# An antibody Fv against a bacterial cold-shock domain protein

The target is a bacterial protein containing a cold-shock domain (CSD). The binding site spans strands and loops, mixing aromatic side chains with many charged ones.

Target sequence: MEMREIGIVKWYDSCGGSGYIARKKGEDVYVHQSAVRSGTVGCYLREGVAVEFTLIEDSEGSRAHDVVLIR

Starting Fv: VH: QVQLVQSGAEVKKPGSSVKVSCKASGGSFSHHTIHWVRQAPGQGLEWMGGILPVSGIADYNQRFKGRVTITADESTSTAYMELSSLRSEDTAVYYCARPGGKYGARRYFPYWGQGTLVTVSS VL: DIVMTQTPLSLSVTPGQPASISCRSSQSLVSSQGFNKLHWYLQKPGQSPQLLIYFASKRASGVPDRFSGSGSGTDFTLKISRVEAEDVGVYYCMQGKDLPLTFGQGTKLEIK

Predicted complex (target, then binder):
């Protein structure tokens, strides 16, 4: 079962299609526009937006997968 | 080969400010946080804060609230730490450090600068 | 803030003998993904800190295999199977789980 987390977009570059999500606790999580769930354009991500995502963590870093905006 | 080269030692008077630089080379600068850690003579290590250069967003240890400003210049691959309202107890060696890993803001530091001694005396 | 407590604060070891340093945290350092965010550094005399162990048990590049880390949650141990003269310095544990990042007080290792 996938572990889903809620975070707040800390910073996002809509032109470059990447950014970082701040978690309640822990390291910031990298997000690429390709990880945003189908039907949602990466330009919708911006500082302050709440998101739900699957955390993928390994020795090289933390990345978000299957990112969804929370309304 | 990631390398962090810091600016030289400084002698400062109480009430003044100091700005220490940390130039990174040998790797990606923009997507790795740069952290500042200080060590007073004969004392342990104390984290001051860190910055993610691509975002320009810094996090600070609250015990330095209002006195520390951390910035980064992507065009020169250089991070800066400015400490204001200096006191004698701010005499310390100031280190910059960078995490390992490819993405994100990992918080273990395989890369350290050589240290910058800041002496605060009247 | 997460408080990191090292024991002992000073250690005098005969060359070739093992050494063990304990680090305890005031809160669990395990991430939701199972990573122990506890790291060990050695600061040799006159030098910058150098990373020895990250994620509790992984050796950093170039670190001899006589250094090993173990533990989980709140209790962690750094072991040196056979102490050498070059191992002299101050050992620090650090938690990387929550800001502010915090270090233990340090353990000074000397050769007897």
């Amino acid at each position: 079962m996938e572990m889903r987390e809620i975070g707040i977009v800390k910073w996002y570059d809509s032109c470059g299609g990447s950014g970082y999500i701040a978690r309640k606790k822990g390291e910031d999580v990298y997000v690429h526009q390709s990880a945003v769930r189908s039907g949602t354009v990466g330009c919708y991500l911006r500082e302050g937006v709440a998101v739900e995502f699957t955390l993928i963590e390994d020795s090289e870093g933390s990345r978000a997968h299957d990112v969804v905006l929370i309304r | 080969q990631v390398q962090l080269v810091q600016s030289g030692a400084e002698v400062k008077k109480p009430g003044s400010s100091v700005k220490v630089s940390c130039k990174a080379s040998g790797g990606s600068f923009s997507h790795h946080t740069i952290h500042w850690v200080r060590q007073a003579p004969g004392q342990g290590l104390e984290w001051m804060g860190g910055i993610l250069p691509v975002s320009g967003i810094a996090d600070y240890n609250q015990r330095f609230k209002g006195r520390v400003t951390i910035t980064a210049d992507e065009s020169t691959s250089t991070a800066y730490m400015e400490l204001s309202s200096l006191r004698s107890e701010d005499t310390a060696v100031y280190y910059c450090a960078r995490p390992g890993g490819k993405y994100g803001a990992r918080r273990y530091f395989p890369y350290w600068g050589q240290g910058t001694l800041v002496t605060v005396s009247s | 803030d997460i408080v990191m407590t090292q024991t002992p604060l000073s250690l005098s070891v005969t060359p070739g003998q093992p050494a063990s340093i304990s680090c305890r945290s005031s809160q669990s350092l395990v991430s939701s993904q199972g990573f122990n965010k506890l790291h060990w550094y050695l600061q040799k005399p006159g030098q910058s800190p150098q990373l020895l162990i990250y994620f509790a048990s992984k050796r950093a590049s170039g670190v001899p295999d006589r250094f090993s880390g173990s533990g989980s949650g709140t209790d962690f141990t750094l072991k040196i199977s056979r102490v050498e003269a070059e191992d002299v310095g101050v050992y620090y544990c650090m938690q990387g789980k929550d800001l502010p990042l915090t270090f233990g007080q340090g353990t000074k290792l000397e050769i007897k």

HC and LC mark the binder's heavy and light chains, each numbered sequentially rather than by an antibody scheme. Residues without a chain label belong to the target. Each mutant is built on and compared with the baseline, the best design so far. All structures and binding effects are a computational model's best guesses, not measurements.

## 1. HC Arg107 to Asn

Does HC Arg107 to Asn improve the fit to the target? No, predicted binding worsens.

In CDR-H3, the arginine hydrogen-bonds to the Gly26 backbone and lies against Glu27, to which its own backbone also bonds. The mutant cannot be placed reliably, but asparagine may be too small to cover this target loop.

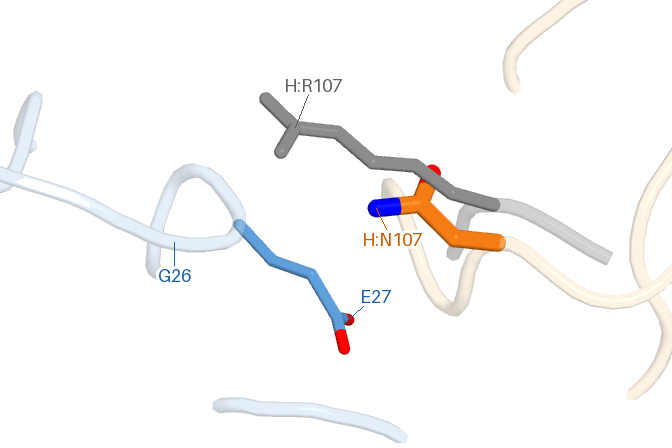
HC Arg107 (gray) to Asn (orange), with target Gly26 and Glu27 in blue. Throughout, dashed lines are the polar contacts of just the one model drawn; a bond that most other predictions lack is treated as absent in the text.

## 2. LC Gln33 to Ile

Is there a binding penalty for LC Gln33 to Ile? Yes, a penalty is predicted.

This CDR-L1 glutamine rests against Leu55 and Glu57. A rigid, branched hydrocarbon may sit poorly beside the glutamate, although there is no dependable mutant structure to check.

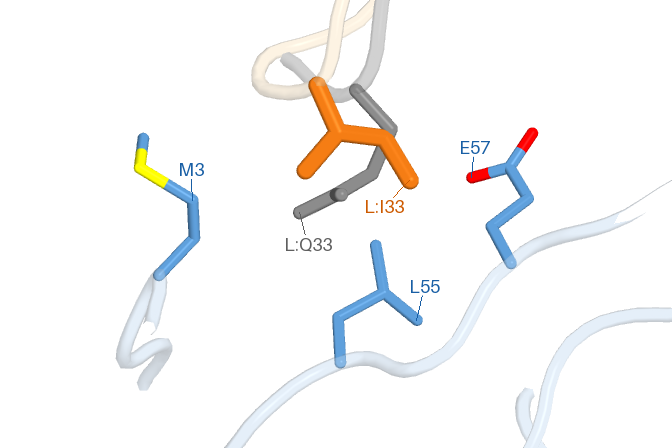
LC Gln33 to Ile, near target Leu55 and Glu57.

## 3. HC Tyr103 to Gly

Is HC Tyr103 to Gly beneficial, detrimental or neutral? Detrimental, by prediction.

The CDR-H3 tyrosine lies against Tyr30 and Arg63 while its backbone hydrogen-bonds to that of Glu60. The mutant's pose is uncertain, but glycine removes the ring and probably loosens the loop.

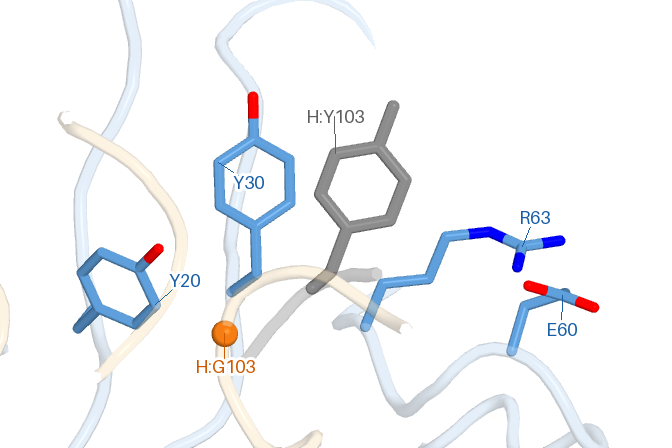
HC Tyr103 to Gly, with target Tyr30, Glu60 and Arg63.

## 4. LC Lys37 to Arg

Would LC Lys37 to Arg strengthen binding? No, it is expected to weaken instead.

The CDR-L1 lysine forms salt bridges with Glu27 and Glu57. Arginine keeps the charge yet gives no trustworthy complex, so its broader tip may fit these acids less well.

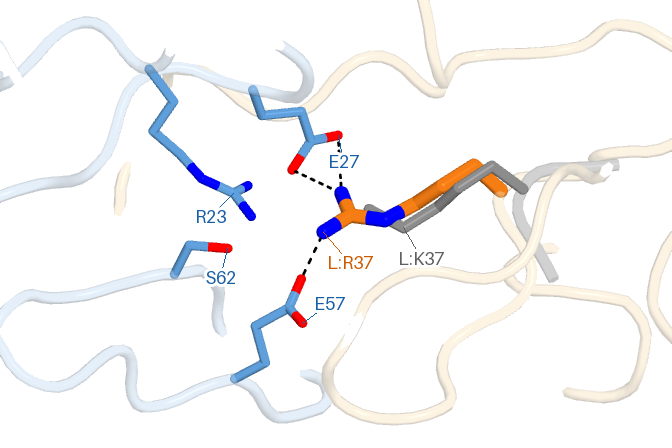
LC Lys37 to Arg, with target Glu27 and Glu57.

## 5. HC Leu52, Val54 and Gly104

Do HC Leu52 to Phe, HC Val54 to Trp and HC Gly104 to Val make a better binder? No, modelled binding is worse.

In CDR-H2, the leucine meets Tyr20 and the valine meets Trp11, while the CDR-H3 glycine grazes Tyr20, Asp28 and Tyr30. Every substitution adds bulk, so crowding is plausible, but the pose is unresolved and none can be singled out.

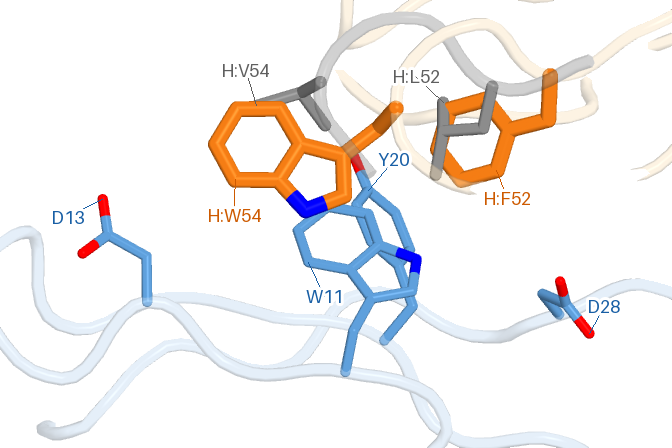
HC Val54 to Trp and HC Leu52 to Phe, near target Trp11 and Tyr20.

## 6. HC Ala105 and Arg107, LC Gly96

Is it favorable to combine HC Ala105 to His, HC Arg107 to Asn and LC Gly96 to Tyr? No, the prediction is unfavorable.

The alanine skims Glu27 and Asp28, and the CDR-L3 glycine hardly reaches Glu27. No reliable complex emerges. The asparagine is already costly alone, so the new rings cannot be judged.

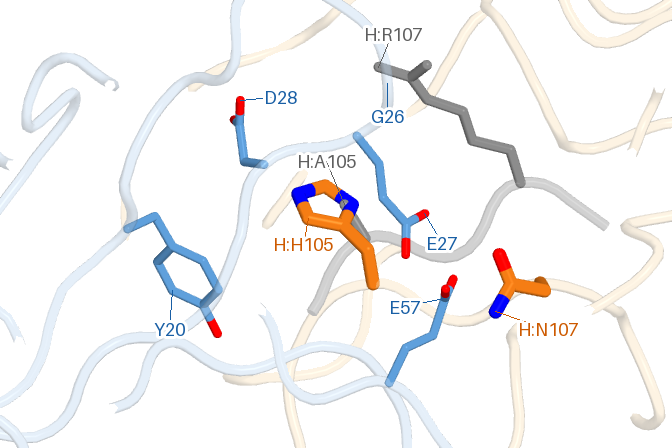
HC Ala105 to His and HC Arg107 to Asn, near target Gly26, Glu27 and Asp28.

## 7. LC Gln33 and Lys97

Do LC Gln33 to Gly and LC Lys97 to Leu improve complementarity? Yes, predicted binding improves greatly, making this the baseline.

Glycine trades glutamine's packing for a backbone hydrogen bond to Glu57. In CDR-L3, where lysine only brushes Gly26, leucine leans on Lys25 and bonds backbone to backbone with Gly26. LC Gln27 gains a hydrogen bond to Lys25, while HC His31 loses its bond to Tyr20. Closer backbone approach may explain the gain, which belongs to the pair.

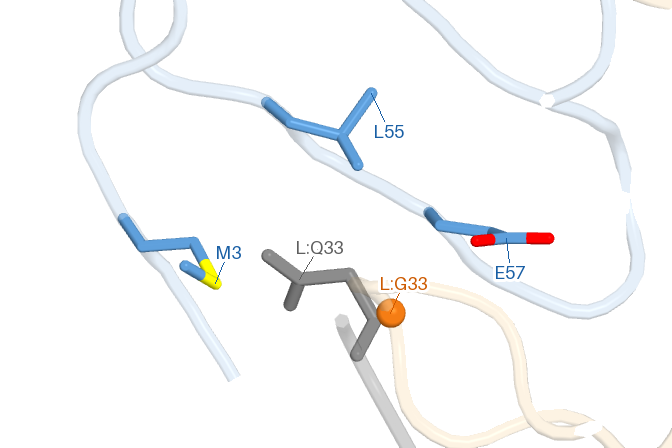
LC Gln33 to Gly, near target Leu55 and Glu57.

## 8. HC Ala105 to Thr

Does HC Ala105 to Thr carry a penalty? No, it brings a predicted bonus and joins the baseline.

Alanine touches Asp28. Threonine keeps that contact, reaches Tyr20 and hydrogen-bonds to the Asp28 backbone, so its methyl and hydroxyl seem suited to this partly aromatic, partly polar spot. HC His31 also meets Trp11 and regains its bond to Tyr20.

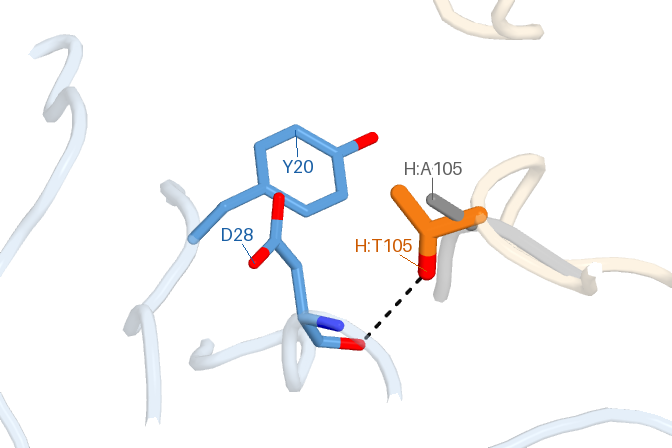
HC Ala105 to Thr, with target Tyr20 and Asp28.

## 9. HC Tyr103, LC Phe35

Which label fits HC Tyr103 to Pro with LC Phe35 to Arg: beneficial, detrimental or neutral? Strongly detrimental, as modelled.

Proline gives up the tyrosine's contacts with Tyr30, Glu60 and Gly61, and neighboring HC Lys102 loses its backbone pairing with Glu60. The arginine, in CDR-L1, retains phenylalanine's contacts with Glu57 and Asp58. Proline may distort CDR-H3, but its effect is not isolated.

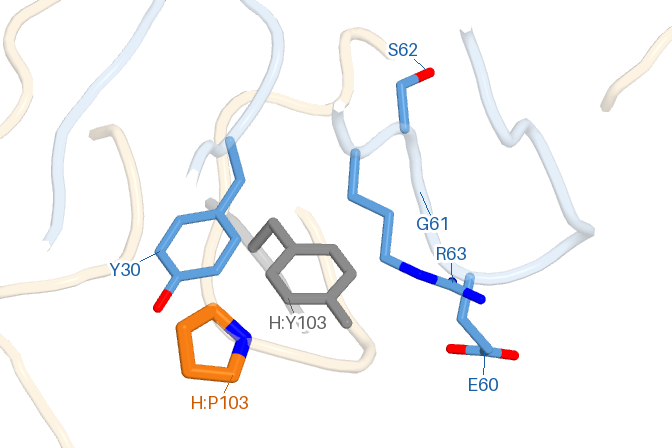
HC Tyr103 to Pro, with target Tyr30, Glu60 and Gly61.

## 10. LC Phe35 to Leu

With LC Phe35 to Leu, would binding get stronger? No, it is expected to stay about the same, and the baseline stands.

Leucine keeps the Glu57 contact but lets go of Asp58, and HC His31 slips off Trp11. An aromatic ring appears dispensable at this position.

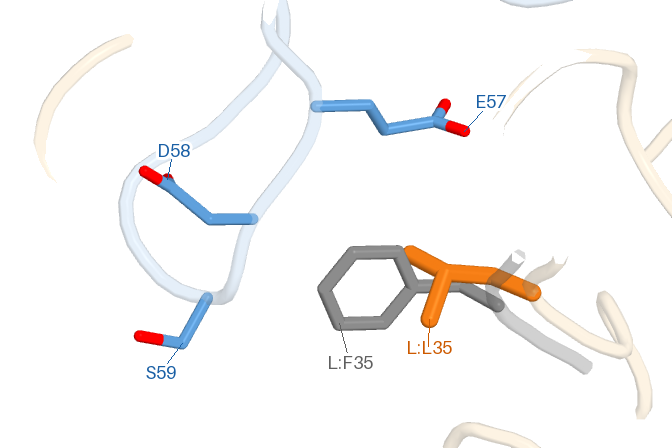
LC Phe35 to Leu, beside target Glu57 and Asp58.

## 11. HC Arg107, LC Phe35 and Asp98

Does binding go up with HC Arg107 to Val, LC Phe35 to Tyr and LC Asp98 to Arg? No, computed binding falls sharply.

Valine loses the hydrogen bonds to Gly26 and Glu27, while tyrosine preserves the contacts with Glu57 and Asp58. In CDR-L3, aspartate's salt bridge with Lys25 gives way to a meeting of positive charges. Both repulsion and lost contact could contribute.

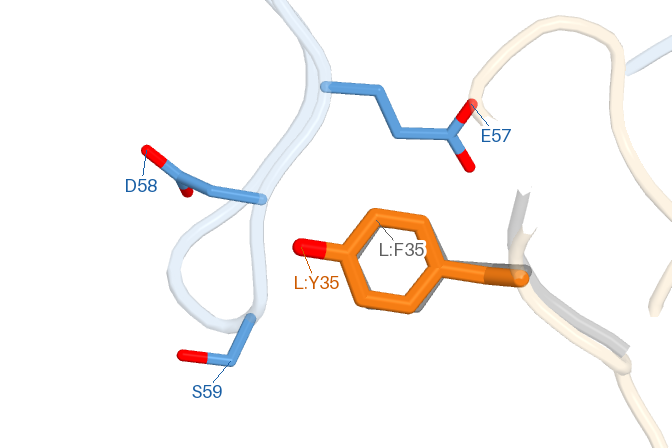
LC Phe35 to Tyr, beside target Glu57 and Asp58.

## 12. HC Ser55, LC Phe35

Are HC Ser55 to Tyr and LC Phe35 to Leu favorable together? They are predicted to be neutral, so the baseline stays.

Tyrosine adds Lys10 to serine's Trp11 contact, but Lys10 loses its packing with HC Ile57 and its salt bridge with HC Asp59. These changes may cancel. Leucine again touches only Glu57.

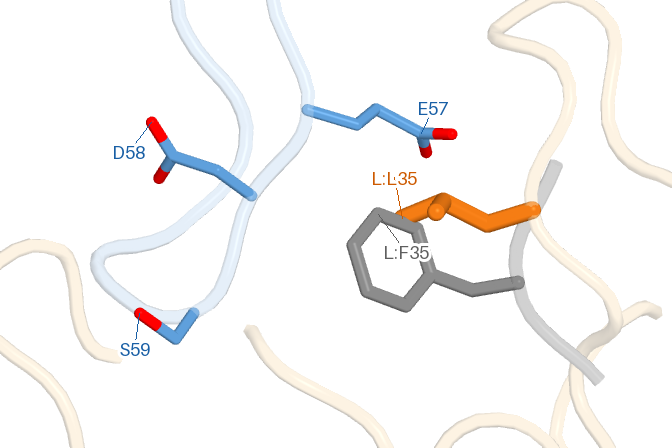
LC Phe35 to Leu, with target Glu57, Asp58 and Ser59.

## 13. HC His31, Val54 and Arg107

Do HC His31 to Phe, HC Val54 to Phe and HC Arg107 to His improve the fit? No, predicted binding is far worse.

HC Phe31 loses histidine's Trp11 contact and Tyr20 hydrogen bond. HC His107 holds Glu27 but no longer bonds to Gly26. HC Phe54 keeps Trp11 and adds Asp13, though more contact need not help. The blame cannot be divided.

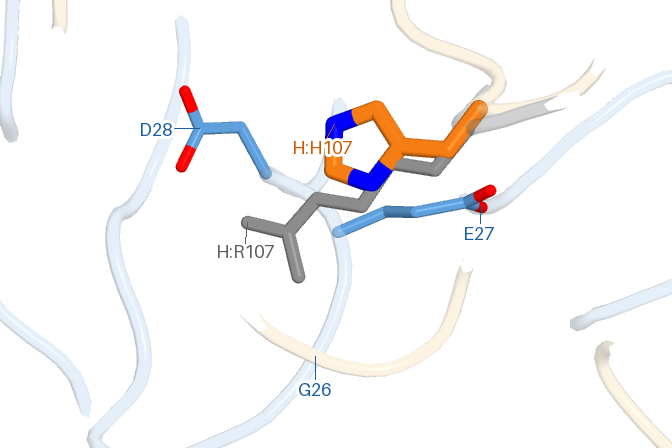
HC Arg107 to His, near target Gly26 and Glu27.

## 14. HC Tyr103 and Arg106, LC Gly96

Is there a cost to HC Tyr103 to Arg, HC Arg106 to Lys and LC Gly96 to Lys? Yes, a large predicted one.

The substitutions remove the ring against Tyr30, shorten a salt-bridge partner of Glu27 and Glu57, and put a long chain where glycine grazes Glu27. With no credible pose the cause stays open, but added positive charge is evidently no guarantee against an acidic surface.

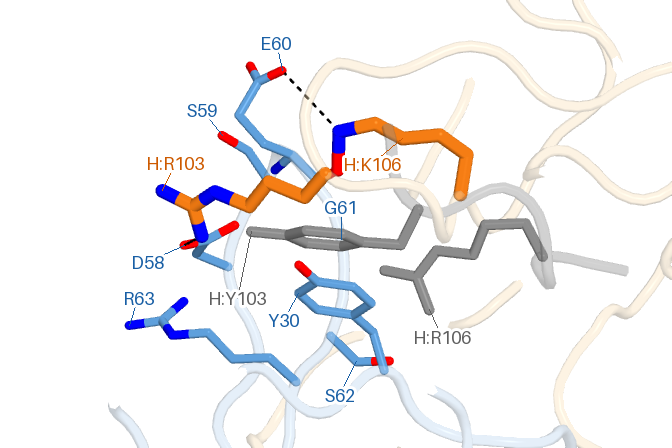
HC Arg106 to Lys and HC Tyr103 to Arg, with target Tyr30 and Asp58 through Arg63.

## 15. HC Arg106 to Ser

Is HC Arg106 to Ser beneficial, detrimental or neutral? Beneficial in the prediction, and it enters the baseline.

Arginine forms salt bridges with Glu27 and Glu57, bonds to the Asp58 backbone and touches Gly61. Serine scarcely reaches the target, so its own contacts do not explain the gain. A smaller residue may let others settle: the HC Lys102 backbone gains a hydrogen bond to Glu60, and LC Phe55 meets Ser59.

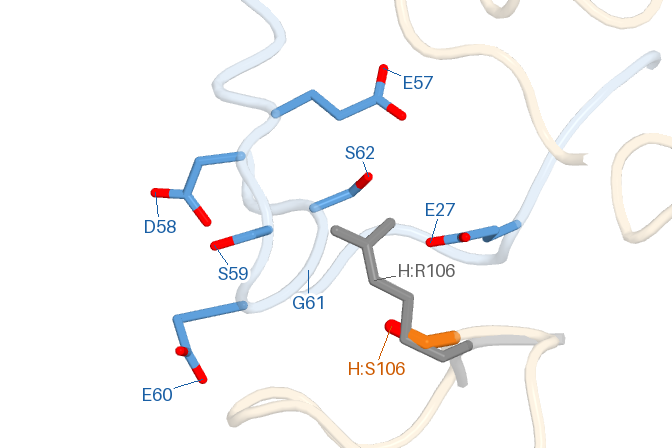
HC Arg106 to Ser, with target Glu27 and Glu57 through Ser62.

## 16. LC Lys37 and Leu97

Would LC Lys37 to Asn with LC Leu97 to Ser tighten binding? No, modelled binding weakens.

Asparagine abandons the salt bridges to Glu27 and Glu57. Serine keeps the backbone bond with Gly26 but loses the packing against Lys25. CDR-H3 also loosens around Glu60, and any of these losses may matter.

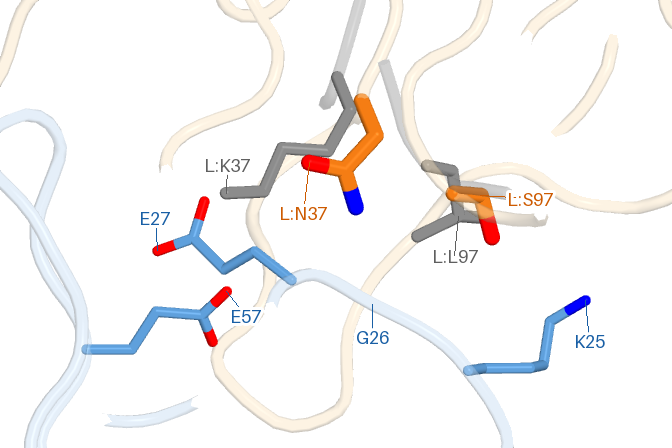
LC Leu97 to Ser and LC Lys37 to Asn, with target Lys25, Gly26, Glu27 and Glu57.

## 17. LC Ser32 to Arg

Does LC Ser32 to Arg make the Fv bind better? No, predicted binding is about the same, so serine stays.

Serine hydrogen-bonds to Glu5 and Arg23. Arginine instead forms a salt bridge with Glu5, touches Met3 and bonds to the Arg4 backbone. The cost of ordering and desolvating it may offset these contacts.

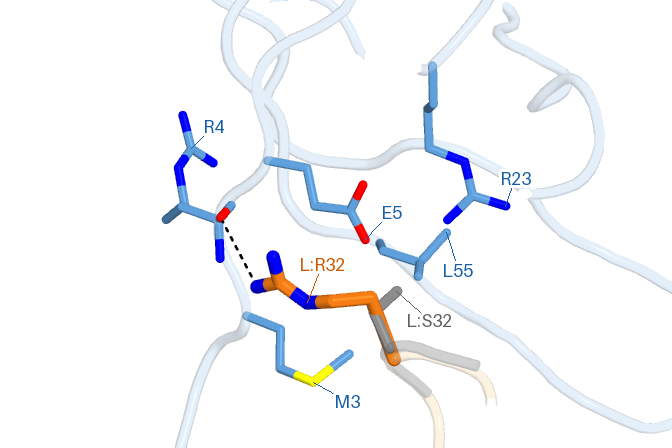
LC Ser32 to Arg, near target Met3, Arg4, Glu5 and Arg23.

## 18. HC Tyr103 and Arg107, LC Phe35

Are HC Tyr103 to Phe, HC Arg107 to Trp and LC Phe35 to Leu favorable together? Yes, the prediction is favorable, and this becomes the baseline.

HC Phe103 keeps the tyrosine's contacts, suggesting the hydroxyl is unnecessary. Tryptophan gives up the hydrogen bond to Gly26 but covers Gly26 and Glu27, bonding to the latter through its backbone. Leucine holds Glu57 and Asp58. Elsewhere, HC Val54 and HC Tyr108 gain hydrogen bonds to Trp11 and Ser59 respectively, while HC Asp59 loses its salt bridge with Lys10. Leucine alone is neutral on an earlier baseline, which hints at the HC substitutions without isolating either.

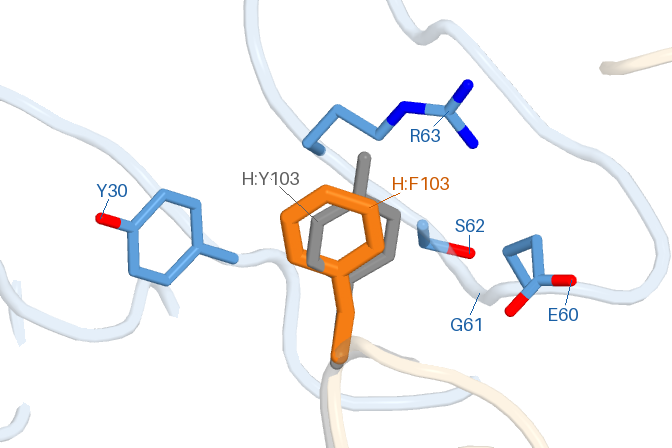
HC Tyr103 to Phe, with target Tyr30, Glu60, Gly61 and Arg63.

## What this target wants

Mutant 18 is the best overall, with predicted binding far better than the start's. It carries HC Phe103, Thr105, Ser106 and Trp107, and LC Gly33, Leu35 and Leu97.

Final Fv: VH: QVQLVQSGAEVKKPGSSVKVSCKASGGSFSHHTIHWVRQAPGQGLEWMGGILPVSGIADYNQRFKGRVTITADESTSTAYMELSSLRSEDTAVYYCARPGGKFGTSWYFPYWGQGTLVTVSS VL: DIVMTQTPLSLSVTPGQPASISCRSSQSLVSSGGLNKLHWYLQKPGQSPQLLIYFASKRASGVPDRFSGSGSGTDFTLKISRVEAEDVGVYYCMQGLDLPLTFGQGTKLEIK

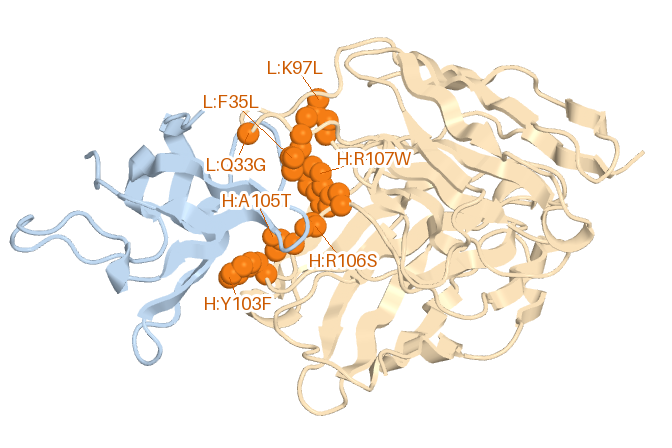
The final complex, with the target pale blue, the binder pale orange and side chains that differ from the start as orange spheres.

In CDR-H3, the predictions favor an aromatic ring at HC 103 against Tyr30 and Arg63, threonine at HC 105 beside Tyr20 and Asp28, a small residue at HC 106, and a large one at HC 107 over Gly26 and Glu27. HC His31 and the modest side chains of CDR-H2 cover Trp11 and Tyr20.

On the light chain, they favor lysine at LC 37 for Glu27 and Glu57, and the pairing of LC Gly33 with LC Leu97, which brings backbone hydrogen bonds. LC Asp98 sits against Lys25, while LC 32 and LC 35 tolerate some change.

They disfavor removing the ring at HC 103, asparagine at HC 107, isoleucine at LC 33 and even arginine at LC 37. Less certainly, since the evidence comes from combined substitutions, they disfavor bulky rings at HC 52 and HC 54, large residues at LC 96 and a positive charge at LC 98. Despite the site's many acids, the modelled gains seem to owe more to close fit and backbone hydrogen bonds than to extra salt bridges.